# Side-chain swaps in a minibinder for a Mutator family transposase

The target was a Mutator family transposase from Pseudomonadota.

Target sequence: MPLNYQNLDPQTRAYMLSEIAHDVFEKTLYISTRLAEVGAQNWAALLTESAEQHDDAWLANEIQRRGYLRTHEERRKSTGGTTTVKVPVTAHTTLAEGEFNRFYVRGLCQSVLKNGGDRLVAYRARHSSNPRPESDAIVGREFSPTSLLADLRTSTGVEPALGVPPGPNSGLSVRIP

Starting binder: MKIPKFKGQTVEEYFKEVAEKAKKNPELLEILKEQFKETGSYNSKLLKAIVENDYEEIKEVLK

The predicted pose of the binder on its target:
Amino acid sequence: MPLNYQNLDPQTRAYMLSEIAHDVFEKTLYISTRLAEVGAQNWAALLTESAEQHDDAWLANEIQRRGYLRTHEERRKSTGGTTTVKVPVTAHTTLAEGEFNRFYVRGLCQSVLKNGGDRLVAYRARHSSNPRPESDAIVGREFSPTSLLADLRTSTGVEPALGVPPGPNSGLSVRIP
Amino acid sequence: MKIPKFKGQTVEEYFKEVAEKAKKNPELLEILKEQFKETGSYNSKLLKAIVENDYEEIKEVLK
């Protein structure tokens, strides 16, 4: 099931495409180390198609169906060196939700700014009977679209400084108040 | 860390696809025109080539 994006409309989608293009041109587009070579080669196109016409659930299914993920990855050991571990069976969902949601938030920031708005509100875009305490601190908070957009453009591949959206398993996104 | 080069799909090929999408979507085209022009994030020649769907110029600009 995709996240419940309350403002995923044609204008927001067009801004999402523009944000992906921005990252491609600036050579800042995050390419997950979990992507196999064929996945990395085709990531920008797949992400763009998902933003144009689909959602994070479709993106997750396509990552998996096309075999875009590695089966194993290297992890650093606390004692130095690396060890080989299996890529988690949920990695396609984690990657898709995280990246789609980040571009959704960026696109919505642009859309709100274009329309003269000045705030977005964090909310639970996925139902949870056992919500995490970290998300309780964020839900209901308002964010400046200007500040949020700037943060997400500069935090690709790392946790954003404003903490929104938090990690891909959080189920949190933003909406127009 | 430097952003990885796309293998199998070049930046040129990606922007040709963006131009095709903009050709079919007037709202996207207007967004690209406004955002790129105002932000200065792209080369002005690339912006013009996208707006005009000039695929040979896209290729030339991205050399």

All the structures and effects on binding described here were predicted by computer, and none was measured in a laboratory.

## Isoleucine 31 to tyrosine

The first step, isoleucine 31 to tyrosine in the binder's second helix, was predicted to weaken binding greatly. Ile31 had rested against the target's Ala14 and Tyr15, whereas the variant could not be placed reliably. Perhaps the ring did not fit a spot that suited isoleucine's shape. The starting design remained the reference, the best so far and the basis for the next swap.

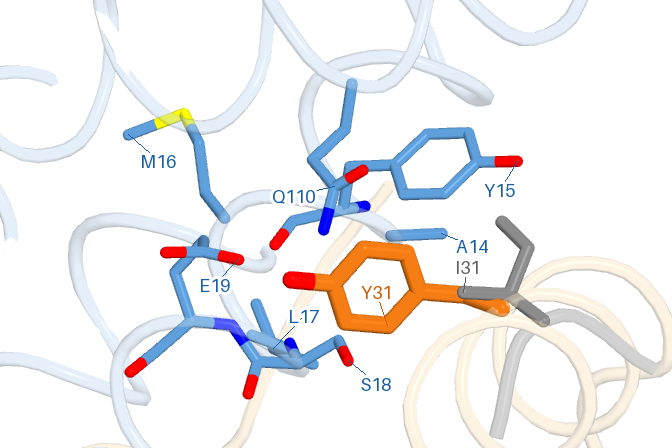
Isoleucine 31 (gray) to tyrosine (orange), overlaid on the earlier pose, with target residues including Ala14 and Tyr15 in blue. These views use one predicted model apiece and draw its polar contacts as dashes; the text follows the consensus of the predictions, so the two can differ.

## Tyrosine 14 to histidine

Swapping tyrosine 14 to histidine in the first helix ranked far lower and was dropped. Tyr14 had touched the target's Ala21, Val24 and Ala44 and hydrogen-bonded to its Thr48. With histidine, no dependable pose emerged. The shorter ring probably could not both cover that nonpolar patch and reach the threonine.

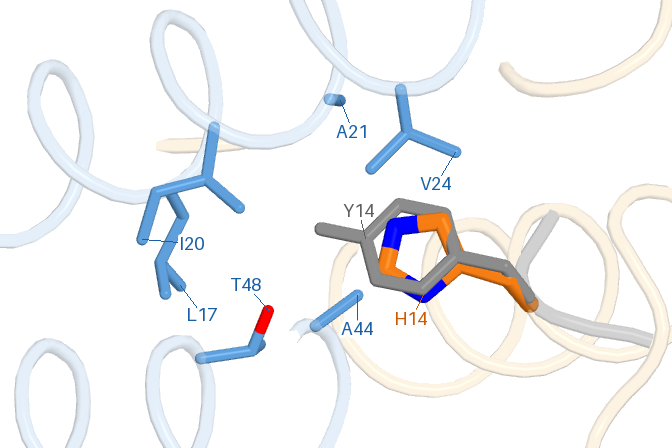
Tyrosine 14 to histidine, near target Ala21, Val24, Ala44 and Thr48.

## Isoleucine 3 to valine

In the binder's opening loop, isoleucine 3 to valine left predicted binding about the same. Ile3 had only grazed the target's Thr28 and Leu29, and valine made no lasting contact, so there was apparently little to lose. The reference stood.

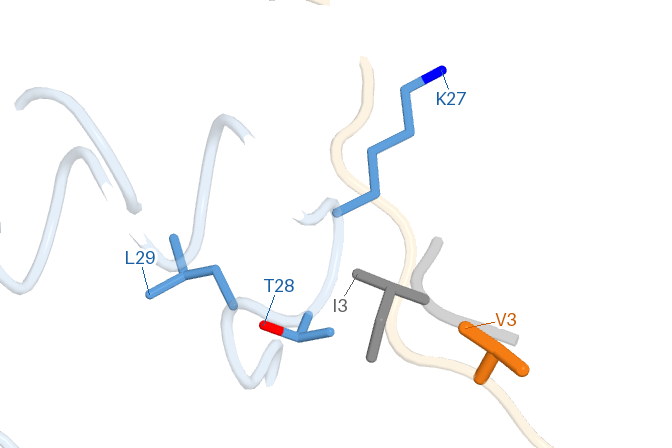
Isoleucine 3 to valine, beside target Lys27, Thr28 and Leu29.

## Phenylalanine 36 to leucine

Phenylalanine 36 to leucine, in the second helix, was computed to be favorable and gave a new reference. The ring had leaned on the target's Ala21, while leucine found no consistent partner. The binder's Glu27 moved from target Gln11 to Pro10, and its Leu28 and Leu32 lost touch with target Ala14 and Ser18, respectively. These changes did not explain the gain.

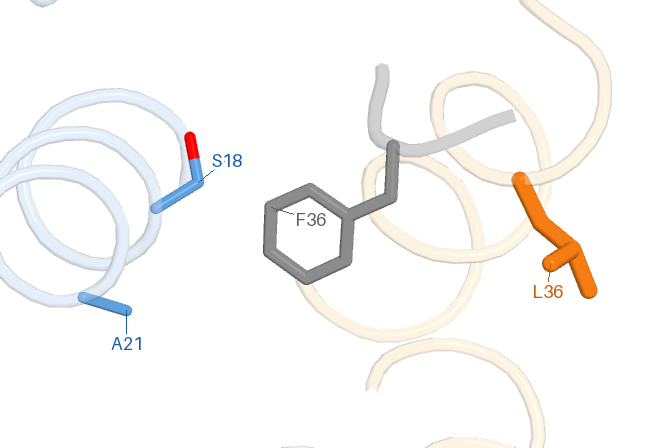
Phenylalanine 36 to leucine, with target Ser18 and Ala21.

## Glutamate 34 to lysine

On the same helix, glutamate 34 to lysine was expected to reduce affinity sharply and was discarded. Glu34 had formed a salt bridge with the target's Lys114, and the variant had no trustworthy pose. Reversing the charge plausibly turned attraction into repulsion.

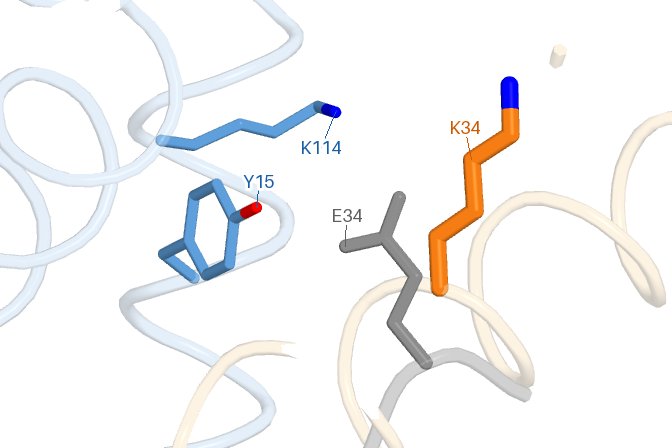
Glutamate 34 to lysine, with target Tyr15 and Lys114.

## Isoleucine 31 to lysine

The next step, isoleucine 31 to lysine, ranked far below the reference. Packing against the target's Ala14 and Tyr15 gave way to an uncertain placement of the binder. A flexible, charged chain was presumably a poor substitute for a compact, nonpolar one, and Ile31 stayed.

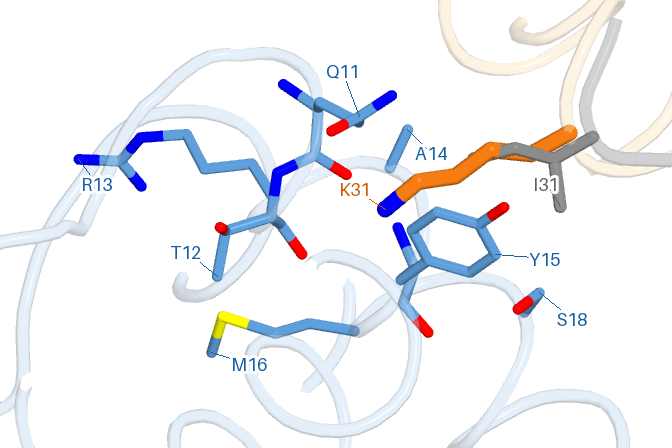
Isoleucine 31 to lysine, overlaid on the earlier pose near target Ala14 and Tyr15.

## Glutamine 35 to arginine

Changing glutamine 35 to arginine in the second helix made little difference to the ranking and was not kept. Gln35 had brushed the target's Ser18 and Gln110. Arginine hydrogen-bonded to Ser18 and formed a salt bridge with target Glu19, but it also approached target Arg153, whose like charge may have cancelled the benefit.

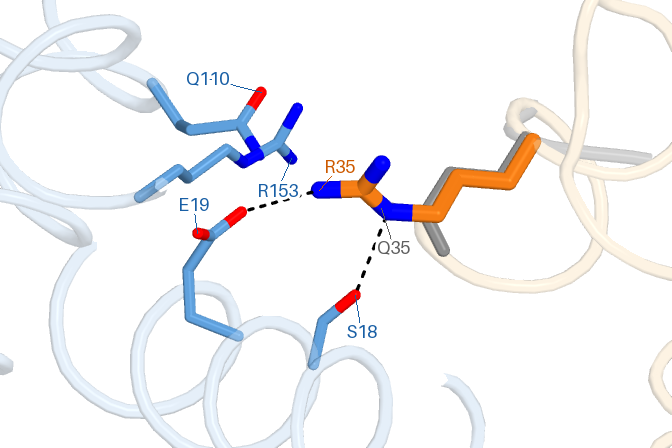
Glutamine 35 to arginine, among target Ser18, Glu19, Gln110 and Arg153.

## Valine 51 to leucine

Valine 51 to leucine, in the third helix, was predicted to strengthen binding and joined Leu36 in the reference. Neither side chain held a contact with the target, but the pose shifted. The binder's Tyr14 gained packing against target Thr48, and its Glu27 left target Pro10 to touch and hydrogen-bond with Gln11. Binder Tyr14 and Phe15 both lost target Ala21. The benefit was probably indirect, perhaps arising from how the binder's helices settled together.

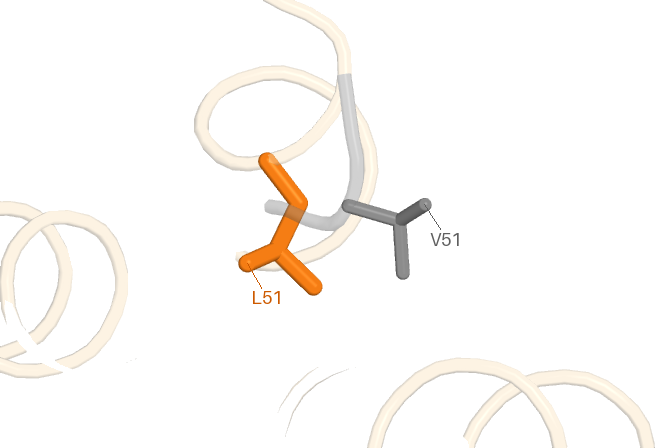
Valine 51 to leucine, with no target residue near enough to show.

## Tyrosine 14 to methionine

Tyrosine 14 to methionine was computed to be highly unfavorable, so the reference held. Tyr14 had covered the target's Val24, Ala44, Ala45 and Thr48, hydrogen-bonding to the last, and the variant could not be positioned with confidence. Together with the histidine result, this suggested a need for tyrosine's large ring, its hydroxyl, or both.

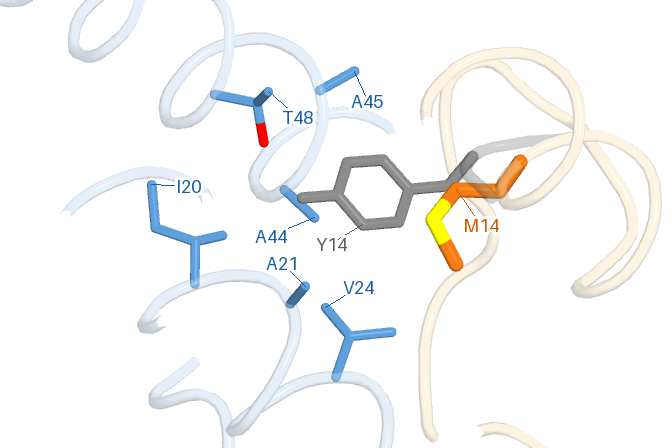
Tyrosine 14 to methionine, facing target Val24, Ala44, Ala45 and Thr48.

## Phenylalanine 6 to methionine

Back in the opening loop, phenylalanine 6 to methionine ranked about level with the reference and was set aside. Phe6 had only skimmed the target's Val38, and methionine made no stable contact. In this pose the ring seemed to contribute little.

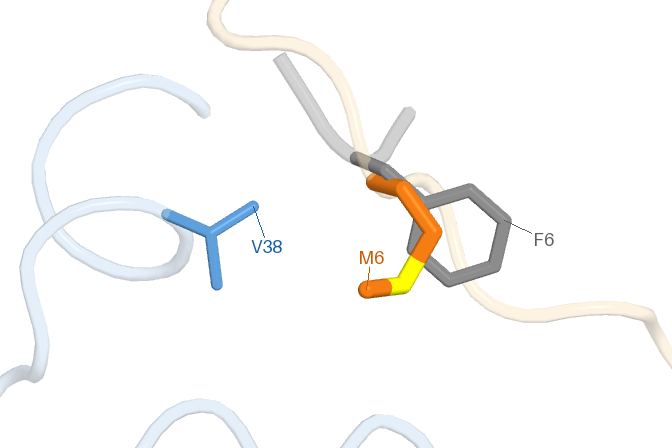
Phenylalanine 6 to methionine, next to target Val38.

## Valine 11 to asparagine

With valine 11 to asparagine in the first helix, affinity was expected to fall steeply, and the swap was rejected. Val11 had sat against the target's Val24, which asparagine hardly reached. The binder also lost packing from Tyr14 to target Thr48, and from Gln35 and Thr39 to target Phe25. A polar amide at this nonpolar contact may have loosened the wider interface.

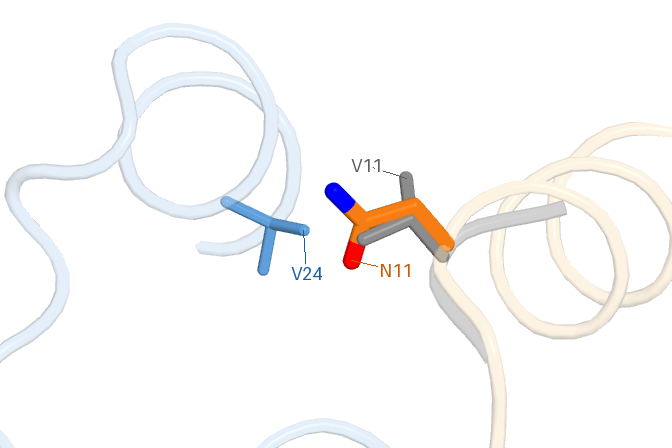
Valine 11 to asparagine, opposite target Val24.

## Phenylalanine 15 to leucine

One helical turn along, phenylalanine 15 to leucine was predicted to weaken binding severely and was not adopted. Phe15 had spanned the target's Val24 and Phe25, but leucine kept only Phe25. Binder Thr39 also lost its packing there. A new backbone hydrogen bond between binder Gln9 and target Asn42 apparently could not make up for the ring's broad surface.

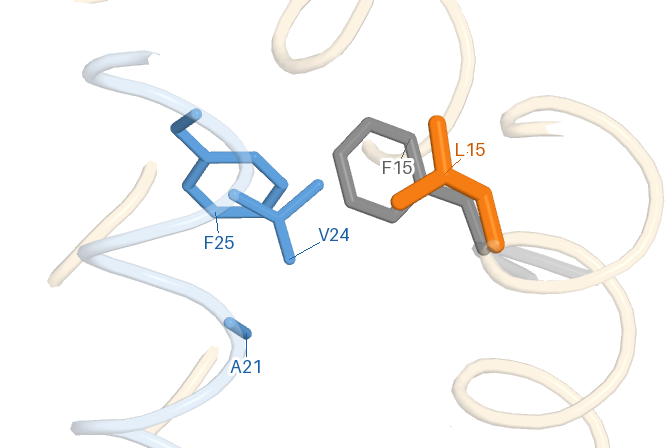
Phenylalanine 15 to leucine, with target Ala21, Val24 and Phe25.

## Isoleucine 31 to leucine

Isoleucine 31 to leucine ranked far lower, leaving the reference unchanged. Where isoleucine had nestled against the target's Ala14 and Tyr15, leucine yielded no reliable pose. The two are alike in size and nonpolar character but branch at different carbons, so shape seemed the likeliest explanation for all three swaps here.

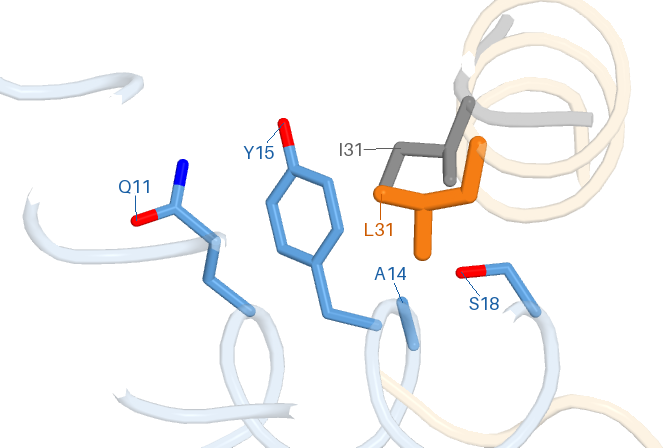
Isoleucine 31 to leucine, overlaid on the earlier pose beside target Gln11, Ala14, Tyr15 and Ser18.

## Serine 44 to glutamate

In the third helix, serine 44 to glutamate was computed to be strongly unfavorable and went no further. Ser44 had touched the target's Phe25, while glutamate found no regular partner. Binder Gln35 and Thr39 also came away from that ring, and Gln35 traded a hydrogen bond to the backbone of target Ser18 for one to Glu19.

Binder Tyr14 regained target Ala21, and binder Glu34 its salt bridge to target Lys114, but these did not compensate. The surroundings of Phe25 probably suited a small, uncharged side chain better.

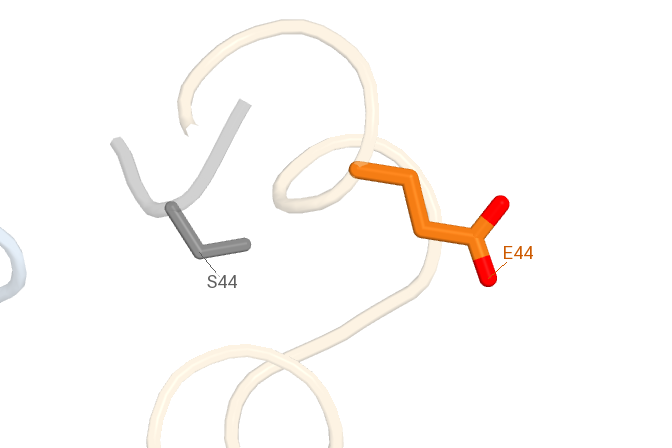
Serine 44 to glutamate, with the old binder overlaid on the new pose and no target residue near enough to show.

## Threonine 39 to serine and tyrosine 42 to lysine

This step combined threonine 39 to serine, in the loop before the third helix, with tyrosine 42 to lysine, within that helix. The pair was expected to enhance affinity, and both swaps entered the reference. Like threonine, Ser39 lay against the target's Phe25 and hydrogen-bonded to its Glu26. Neither residue at binder position 42 engaged the target steadily.

Binder Gln35 gained a hydrogen bond to target Glu19 and packing against His22. That may have helped, but neither swap could be credited alone.

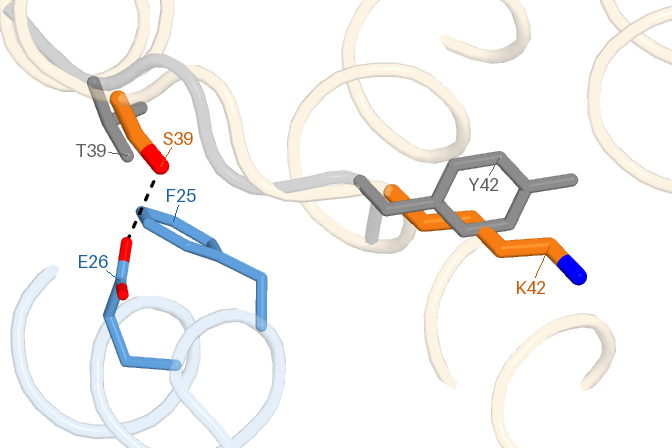
Threonine 39 to serine and tyrosine 42 to lysine, with target Phe25 and Glu26.

## Phenylalanine 6 to tyrosine and glutamine 9 to leucine

Two swaps in the opening loop, phenylalanine 6 to tyrosine and glutamine 9 to leucine, together left expected affinity essentially unchanged and were not retained. Phe6 had by then settled against the target's Val38 and Asn42, whereas tyrosine only brushed them, along with Arg66 and Tyr68.

Gln9 had lightly touched target Gln41, Asn42 and Ala45, and Leu9 made a hydrogen bond to Gln41, backbone to backbone. The loss and the gain may have balanced.

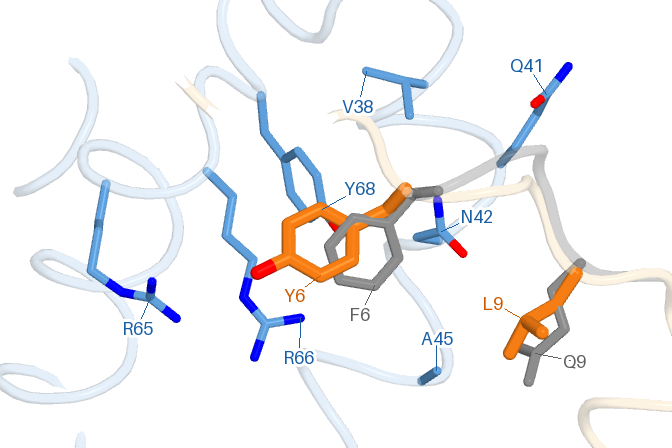
Phenylalanine 6 to tyrosine and glutamine 9 to leucine, near target Val38, Gln41, Asn42, Arg66 and Tyr68.

## The resulting design and what the predictions favored

The best design carried phenylalanine 36 to leucine, threonine 39 to serine, tyrosine 42 to lysine and valine 51 to leucine. It ranked far higher than the start, and its interface was predicted with confidence.

Final binder: MKIPKFKGQTVEEYFKEVAEKAKKNPELLEILKEQLKESGSKNSKLLKAILENDYEEIKEVLK

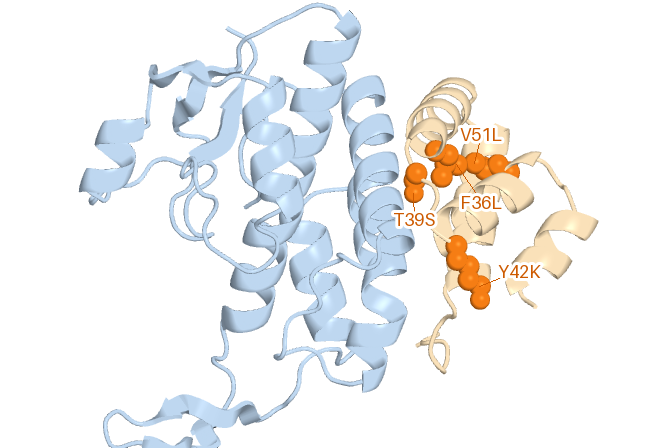
The whole final complex, with the target pale blue, the binder pale orange and the side chains that differ from the start as orange spheres.

The predictions favored a closely fitted, largely nonpolar binder face. On the first helix, that meant a small nonpolar Val11 and an aromatic Phe15 against target Val24, with Tyr14 offering both a ring and a hydrogen bond to target Thr48. On the second, it meant the particular branching of Ile31 against target Ala14 and Tyr15. In the final complex, the target's Phe25 was surrounded by the binder's Phe15, Gln35, Leu36, Ser39, Asn43, Ser44 and Leu47, all uncharged.

Polar contacts completed the modelled interface, with binder Lys21, Glu27, Gln35 and Ser39 meeting target Glu52, Gln11, Glu19 and Glu26, respectively. Glutamate was much preferred to lysine at binder position 34, although its salt bridge did not persist in every pose.

The predictions argued against shrinking or removing the binder's rings at 14 and 15, reshaping 31, making 11 polar, or placing a positive charge at 34 or a long acidic chain at 44. They tolerated the swaps tried in the opening loop. What they rewarded were changes around or away from the main contacts that left Val11, Tyr14, Phe15 and Ile31 in place.